Side-chain edits in a helical minibinder for a Methylobacterium phasin domain protein

The target, a phasin domain-containing protein from Methylobacterium: MTFQPFDKIPAFDKIPAFDKSGFDSAMKSVSLVARTNQTVGTEMADFTKQSFEHGTATMKKLSEAKTPQSAMEIQAEFMKASYERMVAQAKLVGGLYAELAKEIGKPLEGLTKIKLPATN

The starting binder, 90 residues long: DFITAIAIINSILSSLAELAEVVVKRIRRIRRRLKKAKEKGGSGSKREARELEEELRDLEQLEAALEAVQEQLEPQKANTTELAPIQSAI

Computed backbone of the complex, before any changes:
């Protein structure tokens, strides 16, 4: 442990007494993070379930295919649909975290002096 | 979009970690002041001790919540990171 980072970081001295308003704001921000993760977790579980069902349905179609050409068409359709579903999921998850960052950005910056960017 | 989500998650994790450091350091300072106030006694020191104990309870609650949320976010970042190469390849 070094003393210099702690002794020279004014952030812990500059939190505005960390009064009830600061505590409530921090707890609200943490609660929003927890809620967003819960939503993302539910969405990812649903996505996994739907992907399994889609794969199972595709395997059934393949087992019923009578020609190599038909099997290739079934596989192409599966890949196209899988790609579209992946893109939709990425947009959903990315949107959830982008909205979270907007809602907690100001509160956390005020408490830590750290900018919470939509930027890198 | 998954790449963007990873960047946002990393920024959120960084901010939460810095808040947690600030909270831990303030908890230490309050514990030291509380010890001194209890050693002195008297009505002024007794009032200060009560106020410090209230702030300490709040900060310990916040520390626990920060720890829980950071632990929750790390798996979500890992899951999102696994999907980003697949999105880019498609």
């Amino acid at each position: 442990m070094t003393f210099q980072p702690f002794d020279k970081i004014p952030a812990f001295d500059k939190i505005p007494a960390f009064d009830k308003s600061g505590f409530d704001s921090a707890m609200k921000s943490v609660s929003l993070v927890a809620r967003t993760n819960q939503t993302v977790g539910t969405e990812m579980a649903d996505f996994t379930k739907q992907s399994f069902e889609h794969g199972t349905a595709t395997m059934k179609k393949l087992s019923e295919a009578k020609t190599p050409q038909s099997a290739m068409e079934i596989q192409a359709e599966f890949m196209k649909a899988s790609y579209e579903r992946m893109v939709a999921q990425a947009k959903l998850v990315g949107g959830l975290y982008a909205e979270l960052a907007k809602e907690i950005g100001k509160p956390l910056e005020g408490l830590t002096k750290i900018k919470l960017p939509a930027t890198n | 979009d998954f790449i963007t989500a990873i960047a946002i998650i990393n920024s959120i994790l960084s901010s939460l970690a810095e808040l947690a450091e600030v909270v831990v350091k303030r908890i230490r300072r309050i514990r030291r002041r509380l010890k001194k106030a209890k050693e002195k006694g008297g009505s002024g020191s007794k009032r200060e001790a009560r106020e410090l104990e209230e702030e300490l309870r709040d900060l310990e609650q916040l520390e626990a919540a920060l720890e829980a949320v950071q632990e929750q976010l790390e798996p979500q970042k890992a899951n999102t990171t696994e999907l980003a190469p697949i999105q880019s390849a498609i």

The site was a long, mostly hydrophobic surface on the target's helices, plus its loop residue Phe18, and the binder laid two helices along it. All structures and outcomes here are computed predictions, not measurements. Each mutant was made from the best design so far, the current lead, and compared with it.

The first mutant was E48R/V69A/Q87I. Binder Val69 sat against target Val30, Val33 and Ala34, while Glu48 and Gln87 had no lasting partners. The edits lowered predicted affinity. Ala69 kept only Val33, Ile87 reached target Met86, and binder Asp58 lost its salt bridge to target Lys20. The smaller side chain at 69 probably left the patch underfilled.

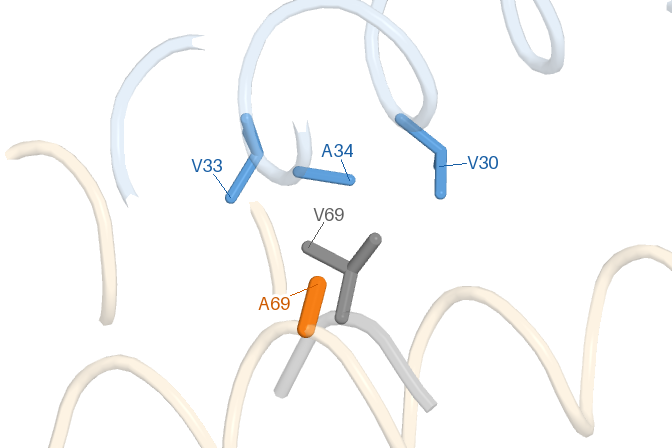
V69A beside target Val30, Val33 and Ala34, with the old side chain gray, the new one orange and target residues blue. Throughout, dashed lines are the polar contacts of just the one model drawn; some don't hold up in repeat predictions, and the text doesn't count them.

In K25D/R29Y/Q76N, binder Lys25 and Arg29 had no regular contacts, and Gln76 grazed target Asn37, Val40, Gly41 and Tyr97. This mutant ranked higher for predicted binding and became the current lead. The pose shifted, Tyr29 met target Phe12, binder Gln72 hydrogen-bonded to target Asn37, and binder Leu73 traded target Val33 for Tyr97. Asp25 and Asn76 had no firm partners in this model. The aromatic contact may have helped, but no edit was tested alone.

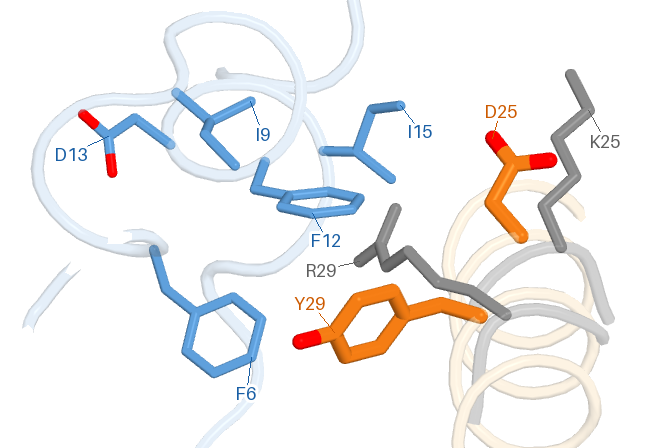
R29Y and K25D with target Phe6, Ile9, Phe12, Asp13 and Ile15.

L73S/E82V/I90Q replaced binder Leu73, which lay against target Asn37 and Tyr97, Glu82, which brushed Asn37, Gly41 and Met44, and the unengaged Ile90. Affinity was estimated to be far below the current lead's. Ser73 only skimmed Asn37, the other new residues held nothing, and in the shifted pose binder Ile8 and Ile12 also left target Tyr97. Serine was probably too small and polar to cover that ring.

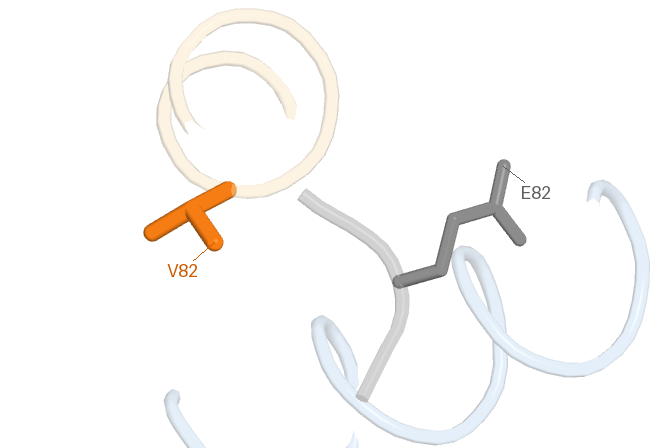
E82V, with the old binder laid onto the new pose and no target residue near enough to draw.

D58I/L73I changed binder Asp58, next to target Phe23, and again Leu73. It was predicted to bind far less tightly, and no reliable pose emerged. Isoleucine branches closer to the backbone than leucine and may have fitted poorly at 73, though losing Asp58 could also have been responsible.

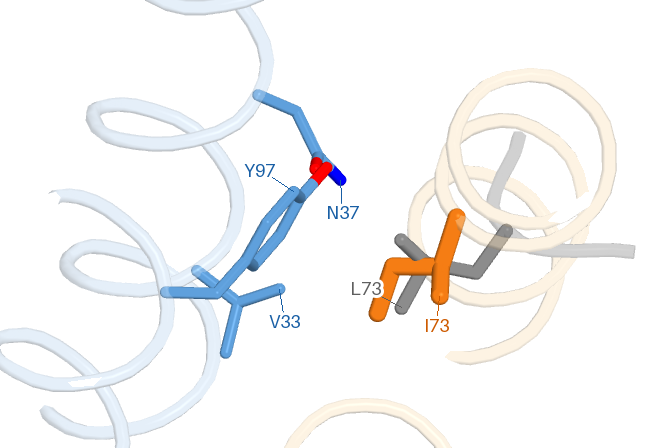
L73I with target Val33, Asn37 and Tyr97.

V69S/I90T altered binder Val69, still on target Val30, Val33 and Ala34, and the free Ile90. The modelled interaction was severely undermined, leaving no trustworthy placement. As with alanine, the likely problem at 69 was lost hydrophobic bulk.

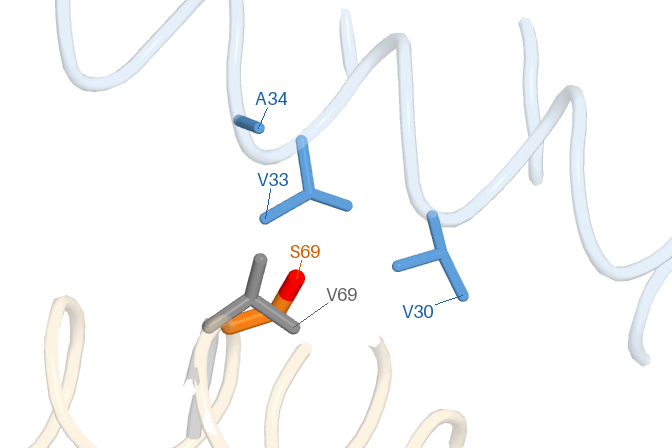
V69S, laid onto the earlier design's pose, with target Val30, Val33 and Ala34.

Before E18K/L19Y/I86V, binder Glu18 touched target Thr112 and Lys115, Leu19 touched Leu111, and Ile86 had no partner. The edits sharply decreased predicted affinity. Lys18 disengaged, Tyr19 kept Leu111, and Val86 found target Met86. The pose moved, separating binder Ile12 from target Tyr97 and binder Leu16 from target Val33. Tyrosine's hydroxyl may have suited these greasy surroundings poorly, but the contacts did not single out a cause.

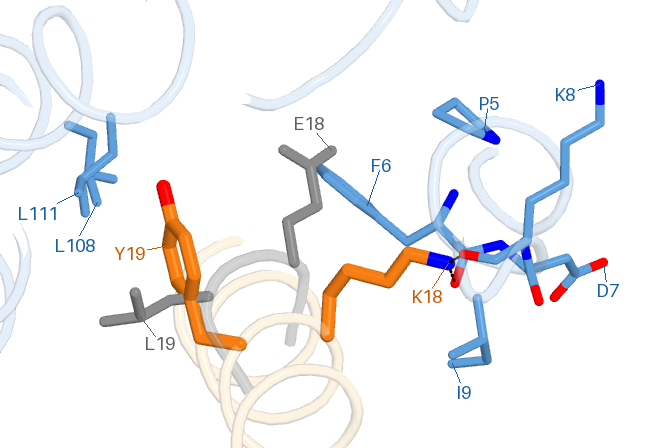
L19Y and E18K with target residues including Phe6, Ile9, Leu108 and Leu111.

In A65K/L83F, binder Ala65 lightly touched target Val30 and Leu83 had no settled contact. The mutant ranked far lower for predicted binding and could not be placed with confidence. A long, charged lysine plausibly crowded the hydrophobic face around Val30.

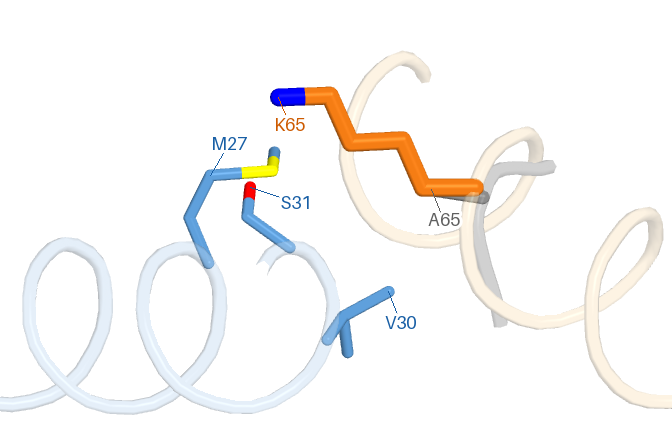
A65K, laid onto the earlier design's pose, with target Met27, Val30 and Ser31.

S15L/T80V replaced binder Ser15, which just reached target Leu108, and the unengaged Thr80. Estimated affinity rose, and this became the current lead. Leu15 nestled among target Ile104, Leu108, Thr112, Ile114 and Leu116, while Val80 brushed Met44 and Val93. As the pose shifted, binder Phe2 gained target Met86 and Gln89, and binder Asn76 hydrogen-bonded to target Asn37's backbone, while Gln72 lost its bond to that residue. Both edits put hydrocarbon where a hydroxyl had been, which probably suited these nonpolar patches.

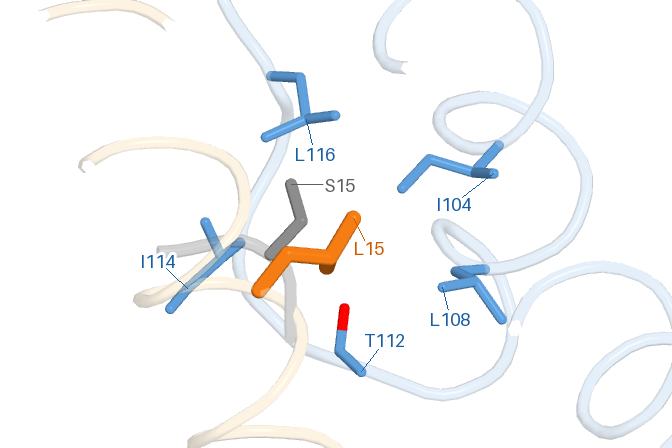
S15L with target Ile104, Leu108, Thr112, Ile114 and Leu116.

D1Y/L73Q changed binder Asp1, at the edge of target Ala90, and Leu73, still on Asn37 and Tyr97. It was predicted to bind much more weakly. Tyr1 reached target Lys91, but Gln73 lost Tyr97, and the shifted pose pulled binder Phe2 off target Met86 and Gln89. Every mutant replacing Leu73 had fared badly, suggesting that both its shape and its hydrophobicity mattered.

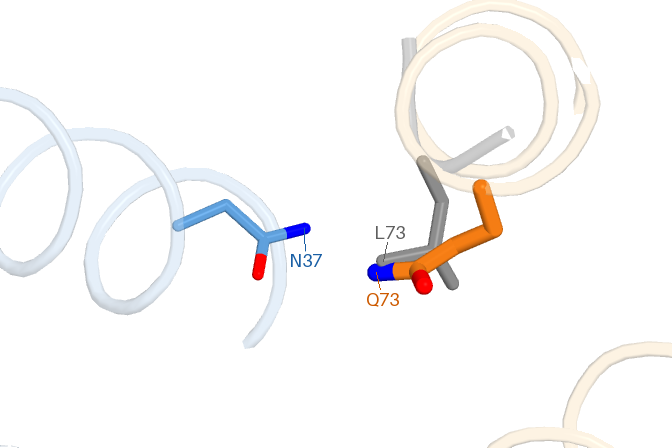
L73Q near target Asn37, with the old binder laid onto the new pose.

For F2W/E18Q, binder Phe2 started on target Met86, Gln89 and Ala90, and Glu18 on Thr112 and Ile114. The modelled interaction was essentially undisturbed, and the lead stayed. Trp2 added Met44 and Val93, while Gln18 kept only Ile114. There was apparently room for a larger ring, though the extra contact brought no net gain.

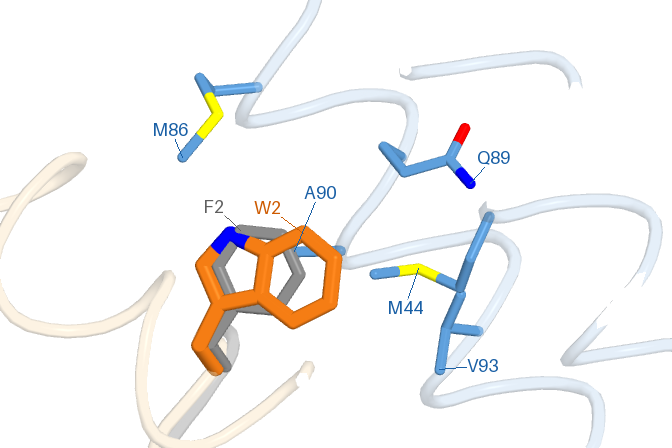
F2W with target Met44, Met86, Gln89, Ala90 and Val93.

A5V/Q72G replaced binder Ala5, which grazed target Gly94, and Gln72, which rested on Asn37. The edits increased predicted affinity and were carried forward. Val5 lightly touched target Ala90, Val93, Gly94 and Tyr97. Gly72's backbone and binder Asn76 both made new hydrogen bonds to target Asn37, although binder Leu15 lost target Leu108, Thr112 and Leu116. Glycine usually destabilizes a helix, but here it may have allowed a closer approach, while valine filled a little more space.

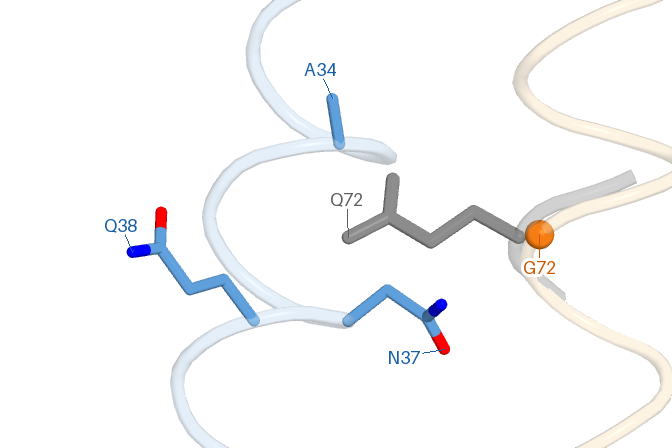
Q72G with target Ala34, Asn37 and Gln38.

Q61N/L62Q altered binder Gln61, on target Met27, and Leu62, set among Phe18, Phe23, Ala26 and Met27. It ranked far below the current lead for predicted binding, without a dependable pose. Burying a polar amide in that hydrophobic cluster was the likeliest cost.

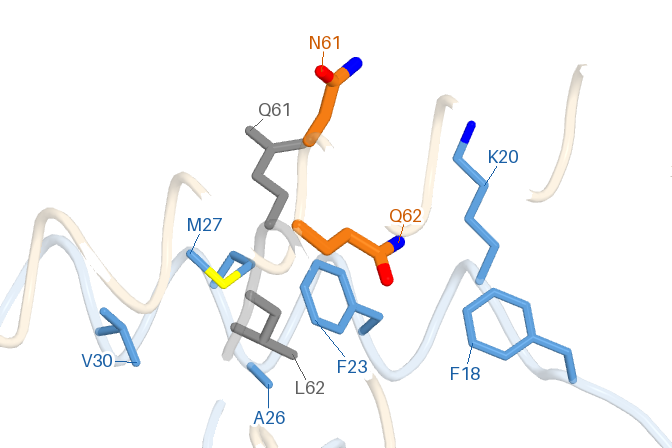
L62Q and Q61N with target Phe18, Lys20, Phe23, Ala26, Met27 and Val30.

L62W/N76Y changed the same Leu62 and binder Asn76, which hydrogen-bonded to target Asn37 and Tyr97 and touched Val40. Estimated affinity was far lower, and the placement was again uncertain. Either large ring could have overfilled its site, and tyrosine could hardly have reproduced the short amide's hydrogen bonds.

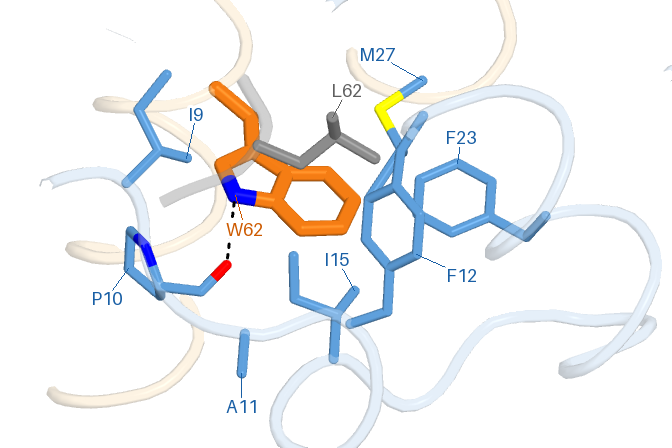
L62W with target residues including Phe12, Ile15, Phe23 and Met27.

By D25F/L83E, binder Asp25 formed a salt bridge with target Lys115, and Leu83 lay against Phe47 and Met86. The mutant was predicted to bind far less tightly. Phe25 found target Leu116, Glu83 held nothing, and binder Phe2 slipped off target Met86 and Gln89. Losing the ion pair and putting a charge by a greasy patch could each have hurt.

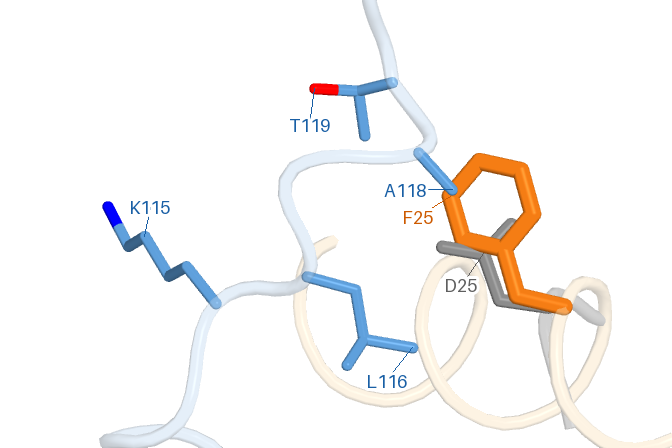
D25F with target Lys115, Leu116, Ala118 and Thr119.

I12R/N76V replaced binder Ile12, against target Tyr97, Leu100 and Ala101, and the hydrogen-bonding Asn76. The modelled interaction was heavily undermined, with no credible pose. Arginine would have brought charge into a hydrophobic seam, and valine's side chain cannot hydrogen-bond, so either could explain it.

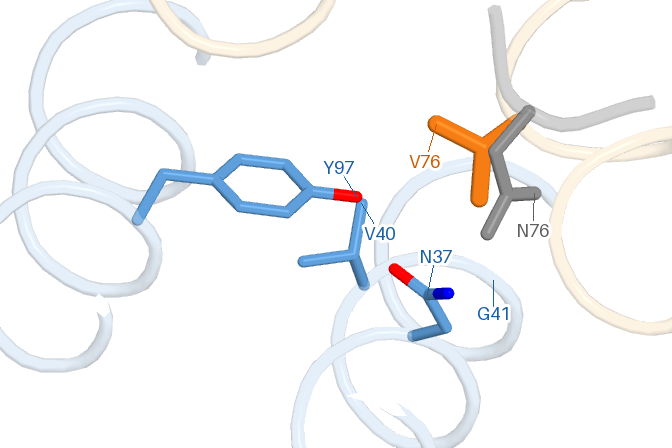
N76V with target Asn37, Val40, Gly41 and Tyr97.

D25E/I90Q changed the salt-bridging Asp25 and binder Ile90, which now sat on target Met79, Ser82 and Tyr83. The edits greatly decreased predicted affinity. Neither new residue kept a contact, and binder Gly72 lost its bond to target Asn37. Keeping the charge did not keep the bridge, perhaps because glutamate is longer, and glutamine probably suited the Met79 patch poorly.

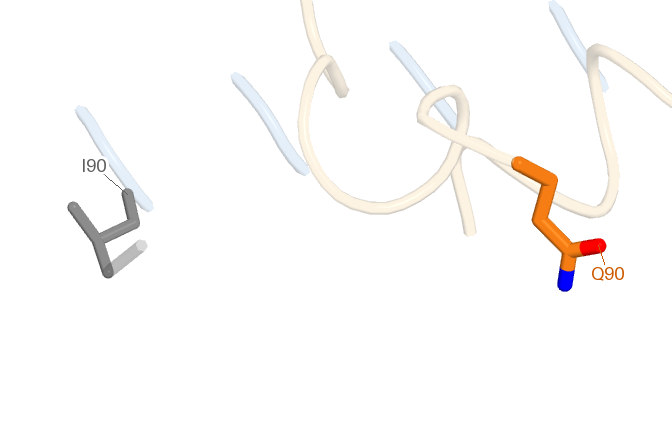
I90Q, with the old binder laid onto the new pose and no target residue close enough to show.

In V22A/V23T, binder Val22 touched target Thr112 and Lys115, while Val23 had no consistent partner. The mutant ranked about level for predicted binding and was not kept. Ala22 just reached Lys115 and Thr23 grazed target Phe18, suggesting that both positions were peripheral.

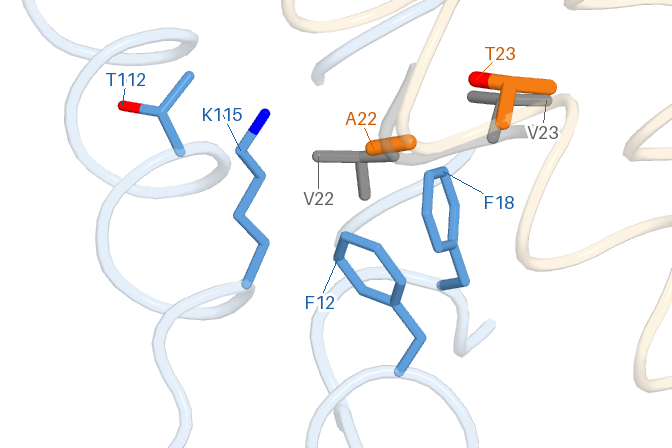
V22A and V23T with target Phe12, Phe18, Thr112 and Lys115.

E18K/L19F/R33Q replaced binder Glu18, on target Thr112, Leu19, on Leu108 and Leu111, and the unengaged Arg33. Estimated affinity was close to the current lead's, which stayed. Phe19 added target Phe18 and Ala26, while Lys18 skimmed Thr112 and Gln33 skimmed Thr119. Lys18 was tolerated here, which hinted that Tyr19 or Val86 had caused the earlier drop, although the lead had since changed.

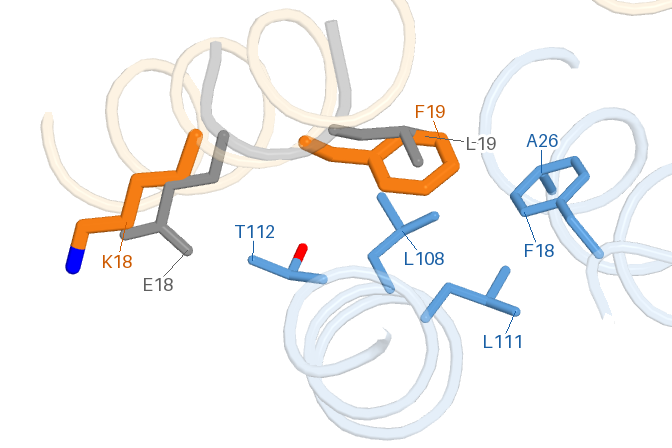
L19F and E18K with target Phe18, Ala26, Leu108, Leu111 and Thr112.

The best design overall carried A5V/S15L/K25D/R29Y/Q72G/Q76N/T80V. It ranked far above the start for predicted binding, with a confidently modelled interface.

Its sequence: DFITVIAIINSILSLLAELAEVVVDRIRYIRRRLKKAKEKGGSGSKREARELEEELRDLEQLEAALEAVQEGLEPNKANVTELAPIQSAI

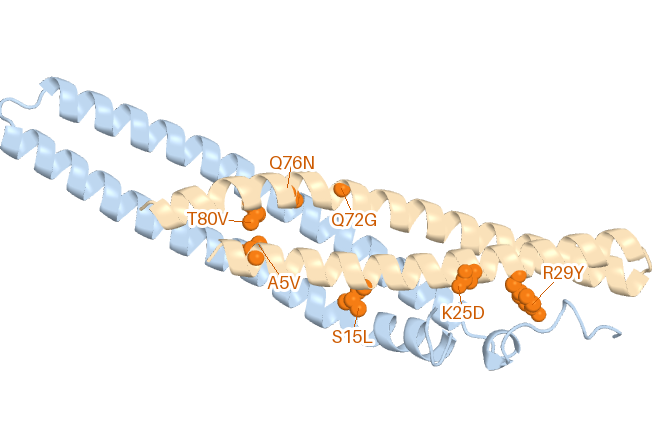
The final complex, with the target pale blue, the binder pale orange and side chains that differ from the start as orange spheres.

Since edits always came in groups, the preferences at single positions remain inferences. The predictions favored hydrophobic side chains along both binder helices. On the first, that meant an aromatic at 2 near target Met86 and Ala90, Ile8, Ile9 and Ile12 around target Tyr97, Leu15 by target Ile104, and leucine or phenylalanine at 19. On the second and its tail, it meant Leu62 in the target's Phe18/Phe23 cluster, a small residue at 65, Val69 over target Val30 and Val33, Leu73 against target Tyr97, and nonpolar residues at 83 and 90.

The favored polar contacts came from short residues: binder Gly72 and Asn76 at target Asn37, and binder Asp25 at target Lys115. Binder positions 18, 22 and 23 looked forgiving. The predictions argued against polar or charged residues in the hydrophobic seam, shrinking Val69, replacing Leu62, Leu73 or Asn76, and assuming that a conservative swap or an extra contact would help.